# Antibody Fv substitutions against a Parcubacteria ribosomal subunit interface protein

## The starting design

The starting design is an antibody Fv modelled against a ribosomal subunit interface protein from the Parcubacteria group. All structures and binding effects described here are computed predictions that still await experimental testing.

Target sequence: MKIDIFAKNLELTNPIGVFIDNKIGGLAKLFRSDEIIKVKVEIARTTKHHRNGDVYHAEGNLNIDGKLVRAEADDSDIRIAITKVKDALQVEIKKFKEKKKDRARQSKE

Starting design: VH: EVQLQQSGPELVKPGASVKISCKASGYTFTFGDMNWVKQSHGKNLEWIGLIYPDNGETRYNQKFKGKATLTVDKSSRTAYMELLSLTSEDSAVYYCARELRWAPRMDVWGAGTTVTVSS VL: DIQMTQTTSSLSASLGDRVTISCRASQDVHGWLHWYQQKPDGTVNLLIFYASRLQSGVPSRFSGSGSGTDYSLTISNLEQEDIATYFCQQDFSTPETFGGGTKLEIK

The two are predicted to dock like this:
Amino acid sequence: MKIDIFAKNLELTNPIGVFIDNKIGGLAKLFRSDEIIKVKVEIARTTKHHRNGDVYHAEGNLNIDGKLVRAEADDSDIRIAITKVKDALQVEIKKFKEKKKDRARQSKE
Amino acid sequence: EVQLQQSGPELVKPGASVKISCKASGYTFTFGDMNWVKQSHGKNLEWIGLIYPDNGETRYNQKFKGKATLTVDKSSRTAYMELLSLTSEDSAVYYCARELRWAPRMDVWGAGTTVTVSS
Amino acid sequence: DIQMTQTTSSLSASLGDRVTISCRASQDVHGWLHWYQQKPDGTVNLLIFYASRLQSGVPSRFSGSGSGTDYSLTISNLEQEDIATYFCQQDFSTPETFGGGTKLEIK
């Protein structure tokens, strides 16, 4: 899986990059080894004026060889925001795969 | 200083094979996926495929399956492409181009290797 | 395969001009569109990625725009070093494909 990471108003540190690799990159196991899977991950600090500290935004745009799946989440903890995105992407991937299986069965005549 | 150093020009006969190299420096080799691109007649660019240098996995353009074989040697930080059963249609300039971990775009290209197939 | 078309194969312009190079995809590439510059010596540089994002180290006189099937590269205030062939490329669907190129010459 190819992971393109964009950071706005925060530093992309090695620990955050590795965390994204583990969480979002772990979704690669849901696909065949011959598929090219790309994801654009955007992480941002959304405000500097929040009374209770920072709010972080995470977004994932998954491209499954021309099929798009998108998710986003906010949290006061960037790692929780990233995990919410991973969970939402996983749900959408499973829906996509179930639709593909249904069409394959229906195309049998 | 990131560099991709490609091997020199090749003049080969039809039916032979050729193996060209792309040596990487200035970045962590296993964090950069290596693409190969063919340029015919100084114009048409075609993506051949890519190799993941960490585990050696490959992805090919269907057009080049059976024509091109991509490999890496991590210890020498070198990517290789072997072209099989050469014909005049394989005469071209071949580029390697890397994509970095977390920034997967072809941001650094080699200078190209000219392959000329002649009888 | 997604075909990328650059209908203008060559273009002549004067120093200081604003030049626009067009690229059309045979189907929606959703902004997964990149621009490369190939100098006369063969050197290839990435200019723009994801339609409009400027690559680090690339002069701000280069900009990209577009969506869906239609994309453009704009060079403002044309300079001598901009003599090159410009290629668009999509990586939305495999295989990645390139446009045929637009050769830019200075009058």

Residues are numbered sequentially along each chain, without an antibody numbering scheme. Heavy-chain CDR-H3 lies along the target strand running from K2 to F6, with heavy-chain W102 reaching onto the neighbouring helix. The light-chain loops cover the target's sheet around F6, K38, K40 and N63, and extend to the loop at D65 and G66. Each variant is built on, and compared with, the best design so far, called the current lead.

## Heavy-chain D33N

Heavy-chain D33, in CDR-H1, only grazes target K2. With its charge removed by D33N, the variant ranks higher and becomes the current lead. The asparagine has no stable contact with the target, and heavy-chain R59 stops packing against target D34. Neither change explains the gain.

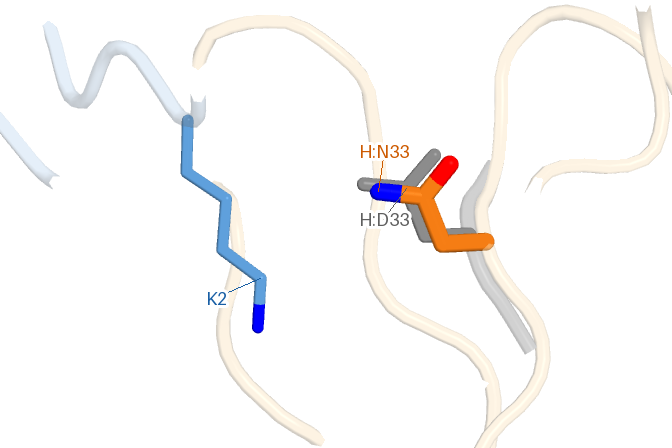
Heavy-chain D33N near target K2, with the old side chain in gray, the new one in orange and target residues in blue. In every panel, a dashed line is a polar contact in that particular model; the text follows the consensus of the predictions, so the two can differ.

## Heavy-chain R105G

R105G removes the CDR-H3 side chain that forms a salt bridge with target D4. The variant ranks lower and is set aside. The glycine merely brushes target K2. Heavy-chain L100 and A103 gain backbone hydrogen bonds to K2, but heavy-chain W102 loses its backbone pairing with target I3 and I5, and heavy-chain R101 its salt bridge with target D21. Losing the long side chain seems to let the loop shift.

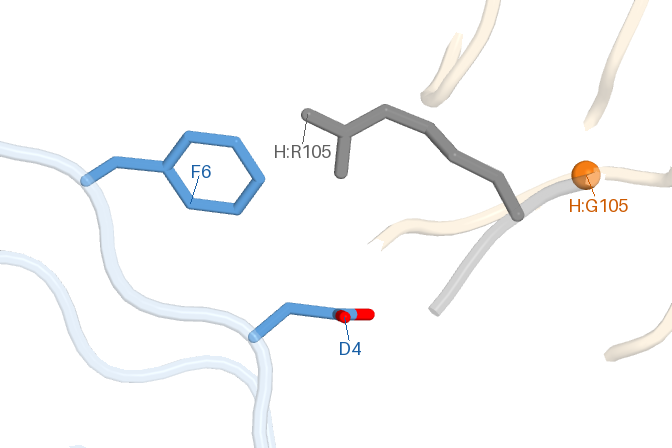
Heavy-chain R105G with target D4 and F6.

## Heavy-chain R101L with light-chain Y50F/D91K

Heavy-chain R101 in CDR-H3 pairs with target D21. Light-chain Y50 in CDR-L2 hydrogen-bonds to target D4 and packs against D4, F6 and K40, while light-chain D91 in CDR-L3 holds target K38 through a salt bridge and a backbone hydrogen bond. Combining R101L with Y50F/D91K gives a variant that ranks far lower, with no reliable placement on the target. A lysine facing K38 could be repulsive, but the blame cannot be assigned to any one substitution.

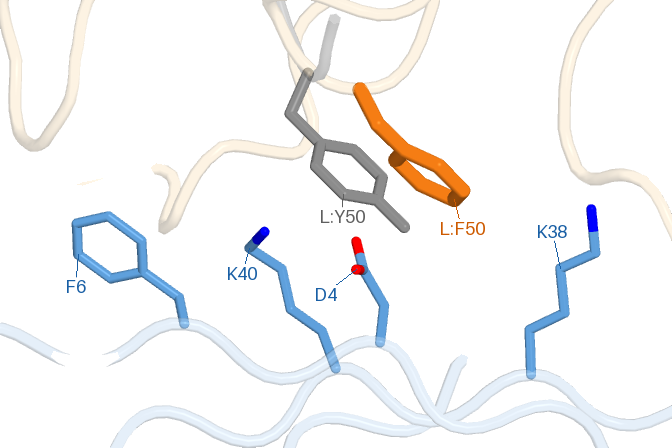
Light-chain Y50F with target D4, F6, K38 and K40.

## Heavy-chain W102D

In CDR-H3, heavy-chain W102 pairs backbone to backbone with target I3 and I5, packs against I5, N14, G17, V18 and D21, and hydrogen-bonds to D21. Replacing it with aspartate ranks far lower, and the binding mode becomes uncertain. A small acid probably cannot fill the space between strand and helix, and would bring negative charge close to D21.

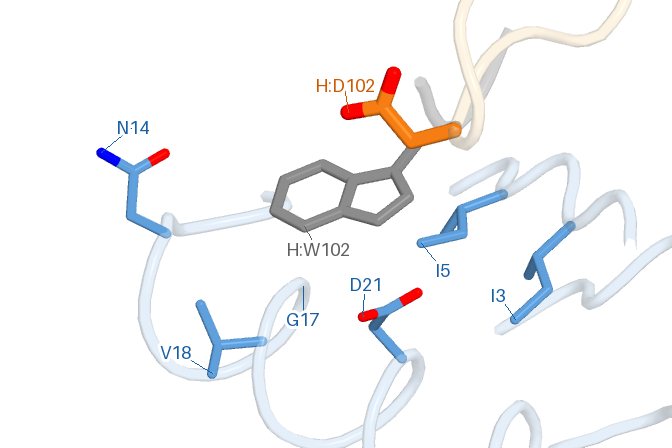
Heavy-chain W102D with target I3, I5, N14, G17, V18 and D21.

## Heavy-chain L50A

L50A shortens a CDR-H2 leucine that has only marginal contact with target K2. This variant ranks far lower and yields no dependable complex. So little direct contact cannot account for the drop; the leucine may instead support the antibody's own loops.

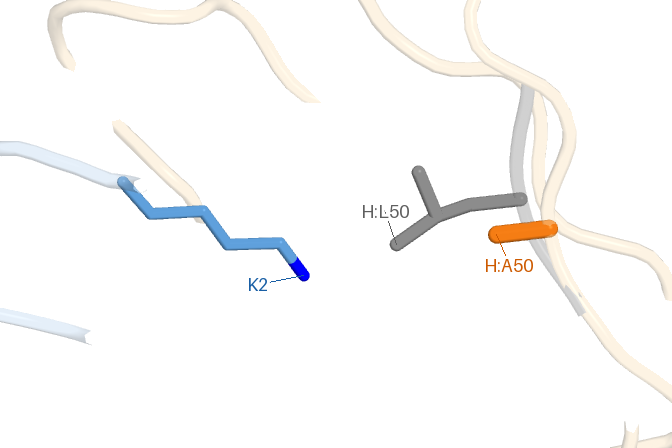
Heavy-chain L50A with target K2.

## Heavy-chain R105S

Serine now replaces heavy-chain R105, the CDR-H3 partner of target D4. The result ranks far lower, without a trustworthy pose. Like glycine, serine lacks both length and positive charge, although the contacts do not show why it fares worse.

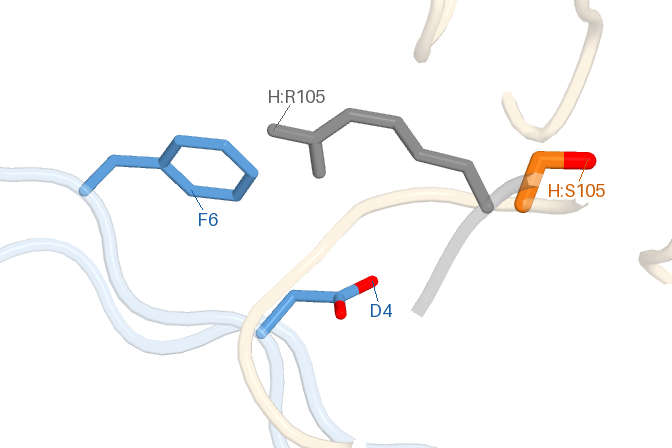
Heavy-chain R105S with target D4 and F6.

## Light-chain Y50D

Y50D puts an acid in place of the CDR-L2 tyrosine that hydrogen-bonds to target D4 and rests against D4, F6 and K40. The variant ranks higher and takes over as the current lead. The aspartate forms a salt bridge with K40, which apparently outweighs the lost ring packing and the nearby like charge of D4. Light-chain T94 also gives up a backbone hydrogen bond to target D65.

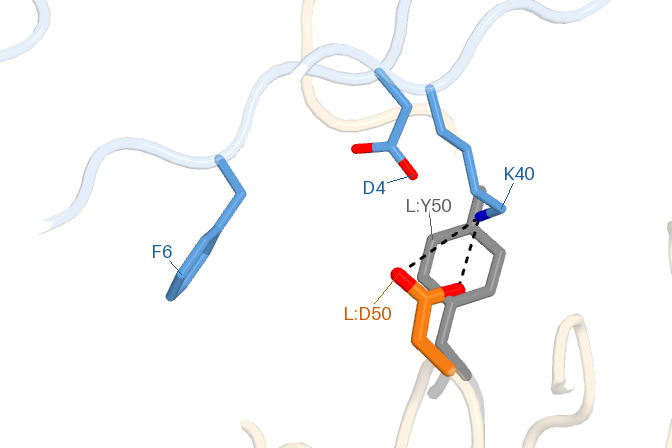
Light-chain Y50D with target D4, F6 and K40.

## Heavy-chain R105K

R105K exchanges the arginine bridging to target D4 for another long, basic residue. The ranking is essentially unchanged, and the current lead stays. The lysine makes no persistent target contact, so the salt bridge itself looks dispensable here. Read alongside glycine and serine, this suggests that length or positive charge is what matters, perhaps for the shape of CDR-H3.

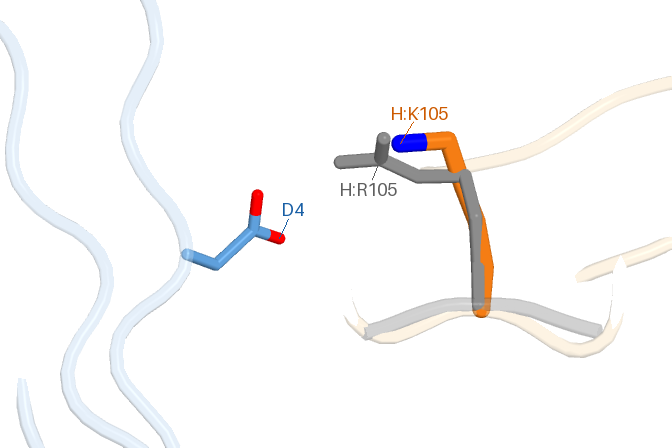
Heavy-chain R105K with target D4.

## Heavy-chain E99P

Heavy-chain E99, at the base of CDR-H3, packs against target K2 and forms a salt bridge with it. With proline here, the variant ranks far lower and cannot be placed with confidence. Proline removes the charge and restricts the backbone, and either could be responsible.

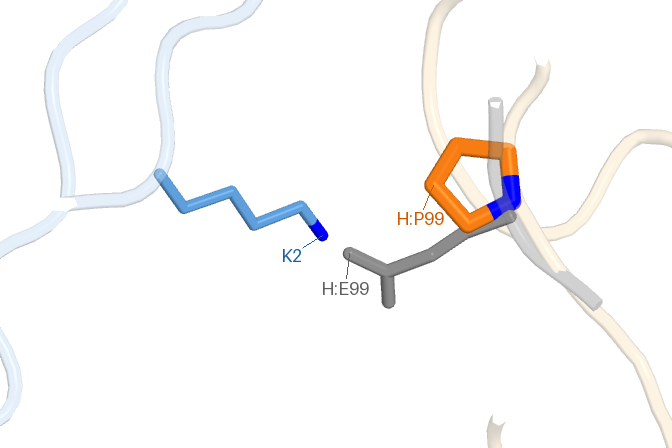
Heavy-chain E99P with target K2.

## Heavy-chain Y52H/W102S with light-chain S93I

Heavy-chain Y52 in CDR-H2 and light-chain S93 in CDR-L3 lightly touch target K2 and N63, respectively, while heavy-chain W102 spans the target's first strand and helix. Together, Y52H/W102S and S93I rank far lower, leaving no convincing pose. Given the W102D result, loss of the tryptophan is the likeliest cause, though this variant does not isolate it.

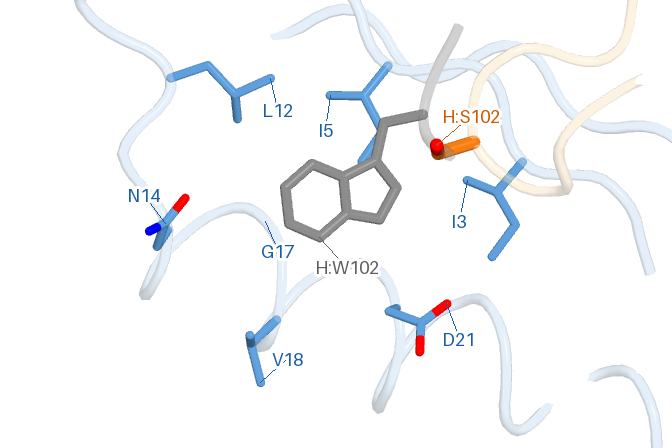
Heavy-chain W102S with target I3, I5, L12, N14, G17, V18 and D21.

## Heavy-chain P104R

In the current lead, heavy-chain P104 of CDR-H3 sits against target K2, I3 and D4 and makes a backbone hydrogen bond to target K38. The P104R variant ranks lower. Arginine packs against K2, D4 and K38, hydrogen-bonds to the backbone of target V39, and adds a bond from its own backbone to D4. However, its charge lies close to target K38 and K40. Although the light chain gains contacts, heavy-chain W102 loses its pairing with I3, and heavy-chain R59 its bond to target S33. Repulsion and displacement plausibly outweigh the additions.

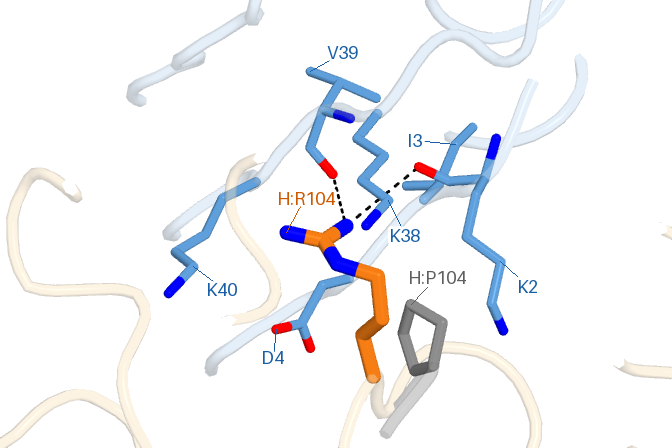
Heavy-chain P104R with target K2, I3, D4, K38, V39 and K40.

## Heavy-chain R59K

Heavy-chain R59 in CDR-H2 hydrogen-bonds to the backbone of target S33 and packs against D34 and I36. R59K ranks about level with the current lead and is not carried forward. Lysine keeps the S33 bond and the I36 contact, so either basic side chain appears to serve.

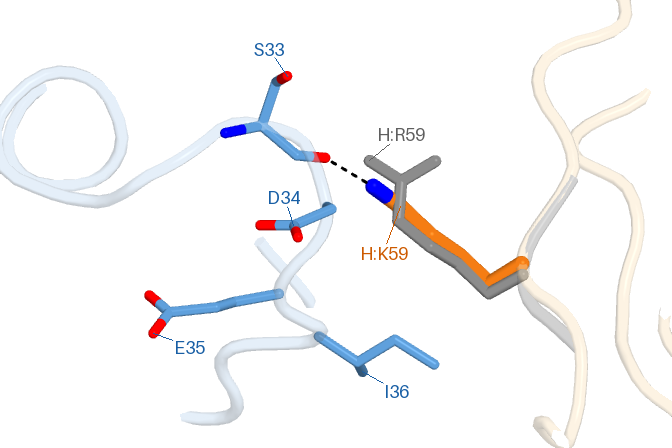
Heavy-chain R59K with target S33, D34, E35 and I36.

## Light-chain R53F

R53F places an aromatic ring where a CDR-L2 arginine lies against target F6. The ranking hardly moves, and arginine is retained. Phenylalanine also packs against F6, so the exchange seems to offer nothing that the arginine does not already supply.

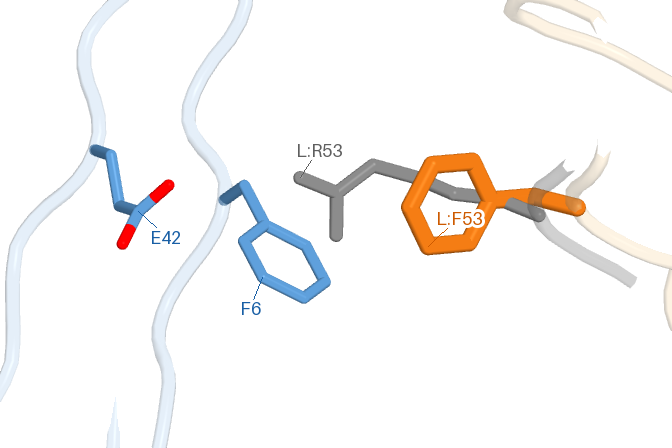
Light-chain R53F with target F6 and E42.

## Heavy-chain R59Y with light-chain D50Y/R53W

These substitutions replace heavy-chain R59, which contacts target S33, D34 and I36; light-chain D50, which pairs with target K40 near D4; and light-chain R53, which touches target F6. The combination ranks lower. Heavy-chain Y59 packs against target D34, E35 and I36 but lacks the S33 bond. Light-chain Y50 recovers its original contacts at the cost of the salt bridge, and light-chain W53 finds no lasting contact. Undoing Y50D probably contributes, but the effects cannot be separated.

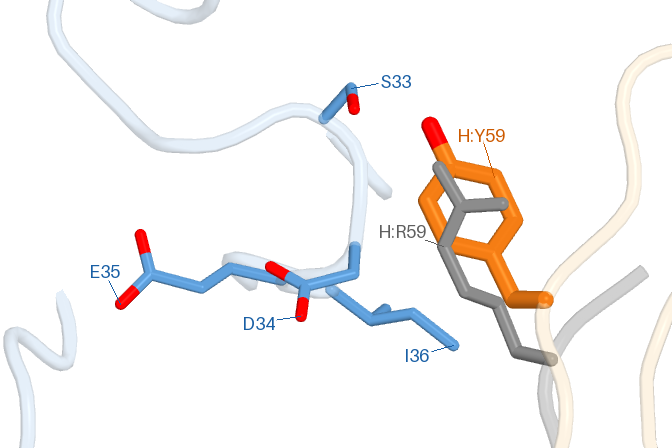
Heavy-chain R59Y with target S33, D34, E35 and I36.

## Heavy-chain N33D/P104I with light-chain G31K

N33D restores the starting heavy-chain aspartate, and G31K adds a side chain to light-chain CDR-L1; neither outgoing residue has a stable target contact. P104I replaces the heavy-chain proline that rests on target K2, I3 and D4 and bonds to K38. This variant ranks higher and becomes the current lead.

Heavy-chain D33 now forms a salt bridge with target K2, which gains packing from heavy-chain Y52 but loses a salt bridge with light-chain E96. Heavy-chain I104 packs against target K2, I3, D4 and K38 and makes a backbone hydrogen bond to D4, as arginine did, but without the charge. Light-chain K31 only skims target K40, and light-chain T94 gains hydrogen bonds to target D65. The isoleucine is a plausible contributor, yet no substitution can be credited alone. Since D33N ranks higher in the starting background, the preference at that position may depend on its surroundings.

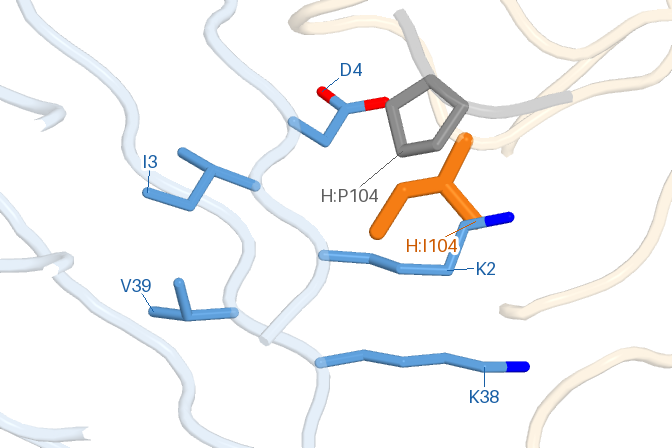
Heavy-chain P104I with target K2, I3, D4, K38 and V39.

## Light-chain W32F

W32F shrinks the CDR-L1 ring that covers target K38, K40 and N63. The variant ranks far lower and is dropped. Phenylalanine still meets K40 and N63 but no longer packs against K38. Light-chain D91 gains a salt bridge with K38, among other new contacts, whereas heavy-chain Y52, R101 and W102 lose interactions with target K2, N14 and I3, respectively. The larger ring may help seat the whole Fv.

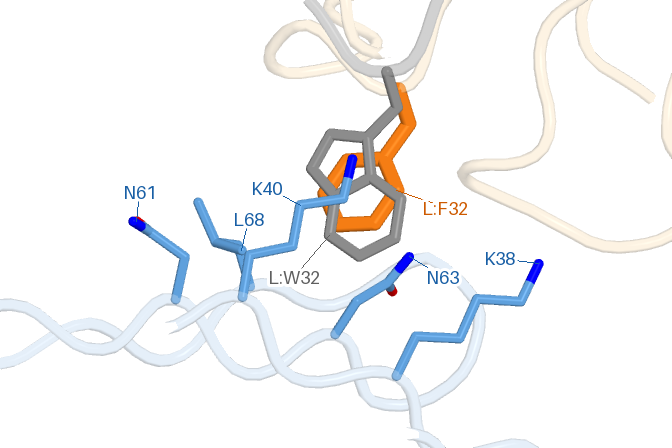
Light-chain W32F with target K38, K40, N61, N63 and L68.

## The final design and what the target favors

The best design overall carries heavy-chain P104I and light-chain G31K/Y50D, with heavy-chain position 33 back at aspartate. It ranks far higher than the start, and its interface is predicted with confidence.

Final design: VH: EVQLQQSGPELVKPGASVKISCKASGYTFTFGDMNWVKQSHGKNLEWIGLIYPDNGETRYNQKFKGKATLTVDKSSRTAYMELLSLTSEDSAVYYCARELRWAIRMDVWGAGTTVTVSS VL: DIQMTQTTSSLSASLGDRVTISCRASQDVHKWLHWYQQKPDGTVNLLIFDASRLQSGVPSRFSGSGSGTDYSLTISNLEQEDIATYFCQQDFSTPETFGGGTKLEIK

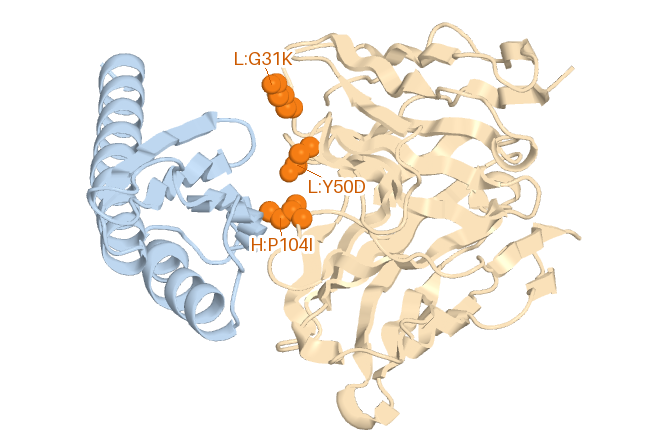
The whole final complex, with the target in pale blue, the binder in pale orange and side chains that differ from the start as orange spheres.

The predictions favor tryptophan at heavy-chain 102, pairing with the target's I3 and I5 backbone while its ring lies against the helix, and at light-chain 32, spanning target K38, K40 and N63. They also favor acids facing the target's lysines: heavy-chain E99 at K2 and light-chain D50 at K40, with the value of heavy-chain D33 less certain. Heavy-chain 104 appears to suit a nonpolar side chain, heavy-chain 105 a long basic one, and heavy-chain 50 its leucine. At the edges, heavy-chain 59 accepts arginine or lysine, and light-chain 53 arginine or phenylalanine.

The predictions argue against shrinking either tryptophan, shortening heavy-chain L50 or R105, placing proline at heavy-chain 99, or pushing positive charge from heavy-chain 104 toward target K38 and K40. New contacts tend not to compensate when CDR-H3 loses backbone pairing with the target's first strand.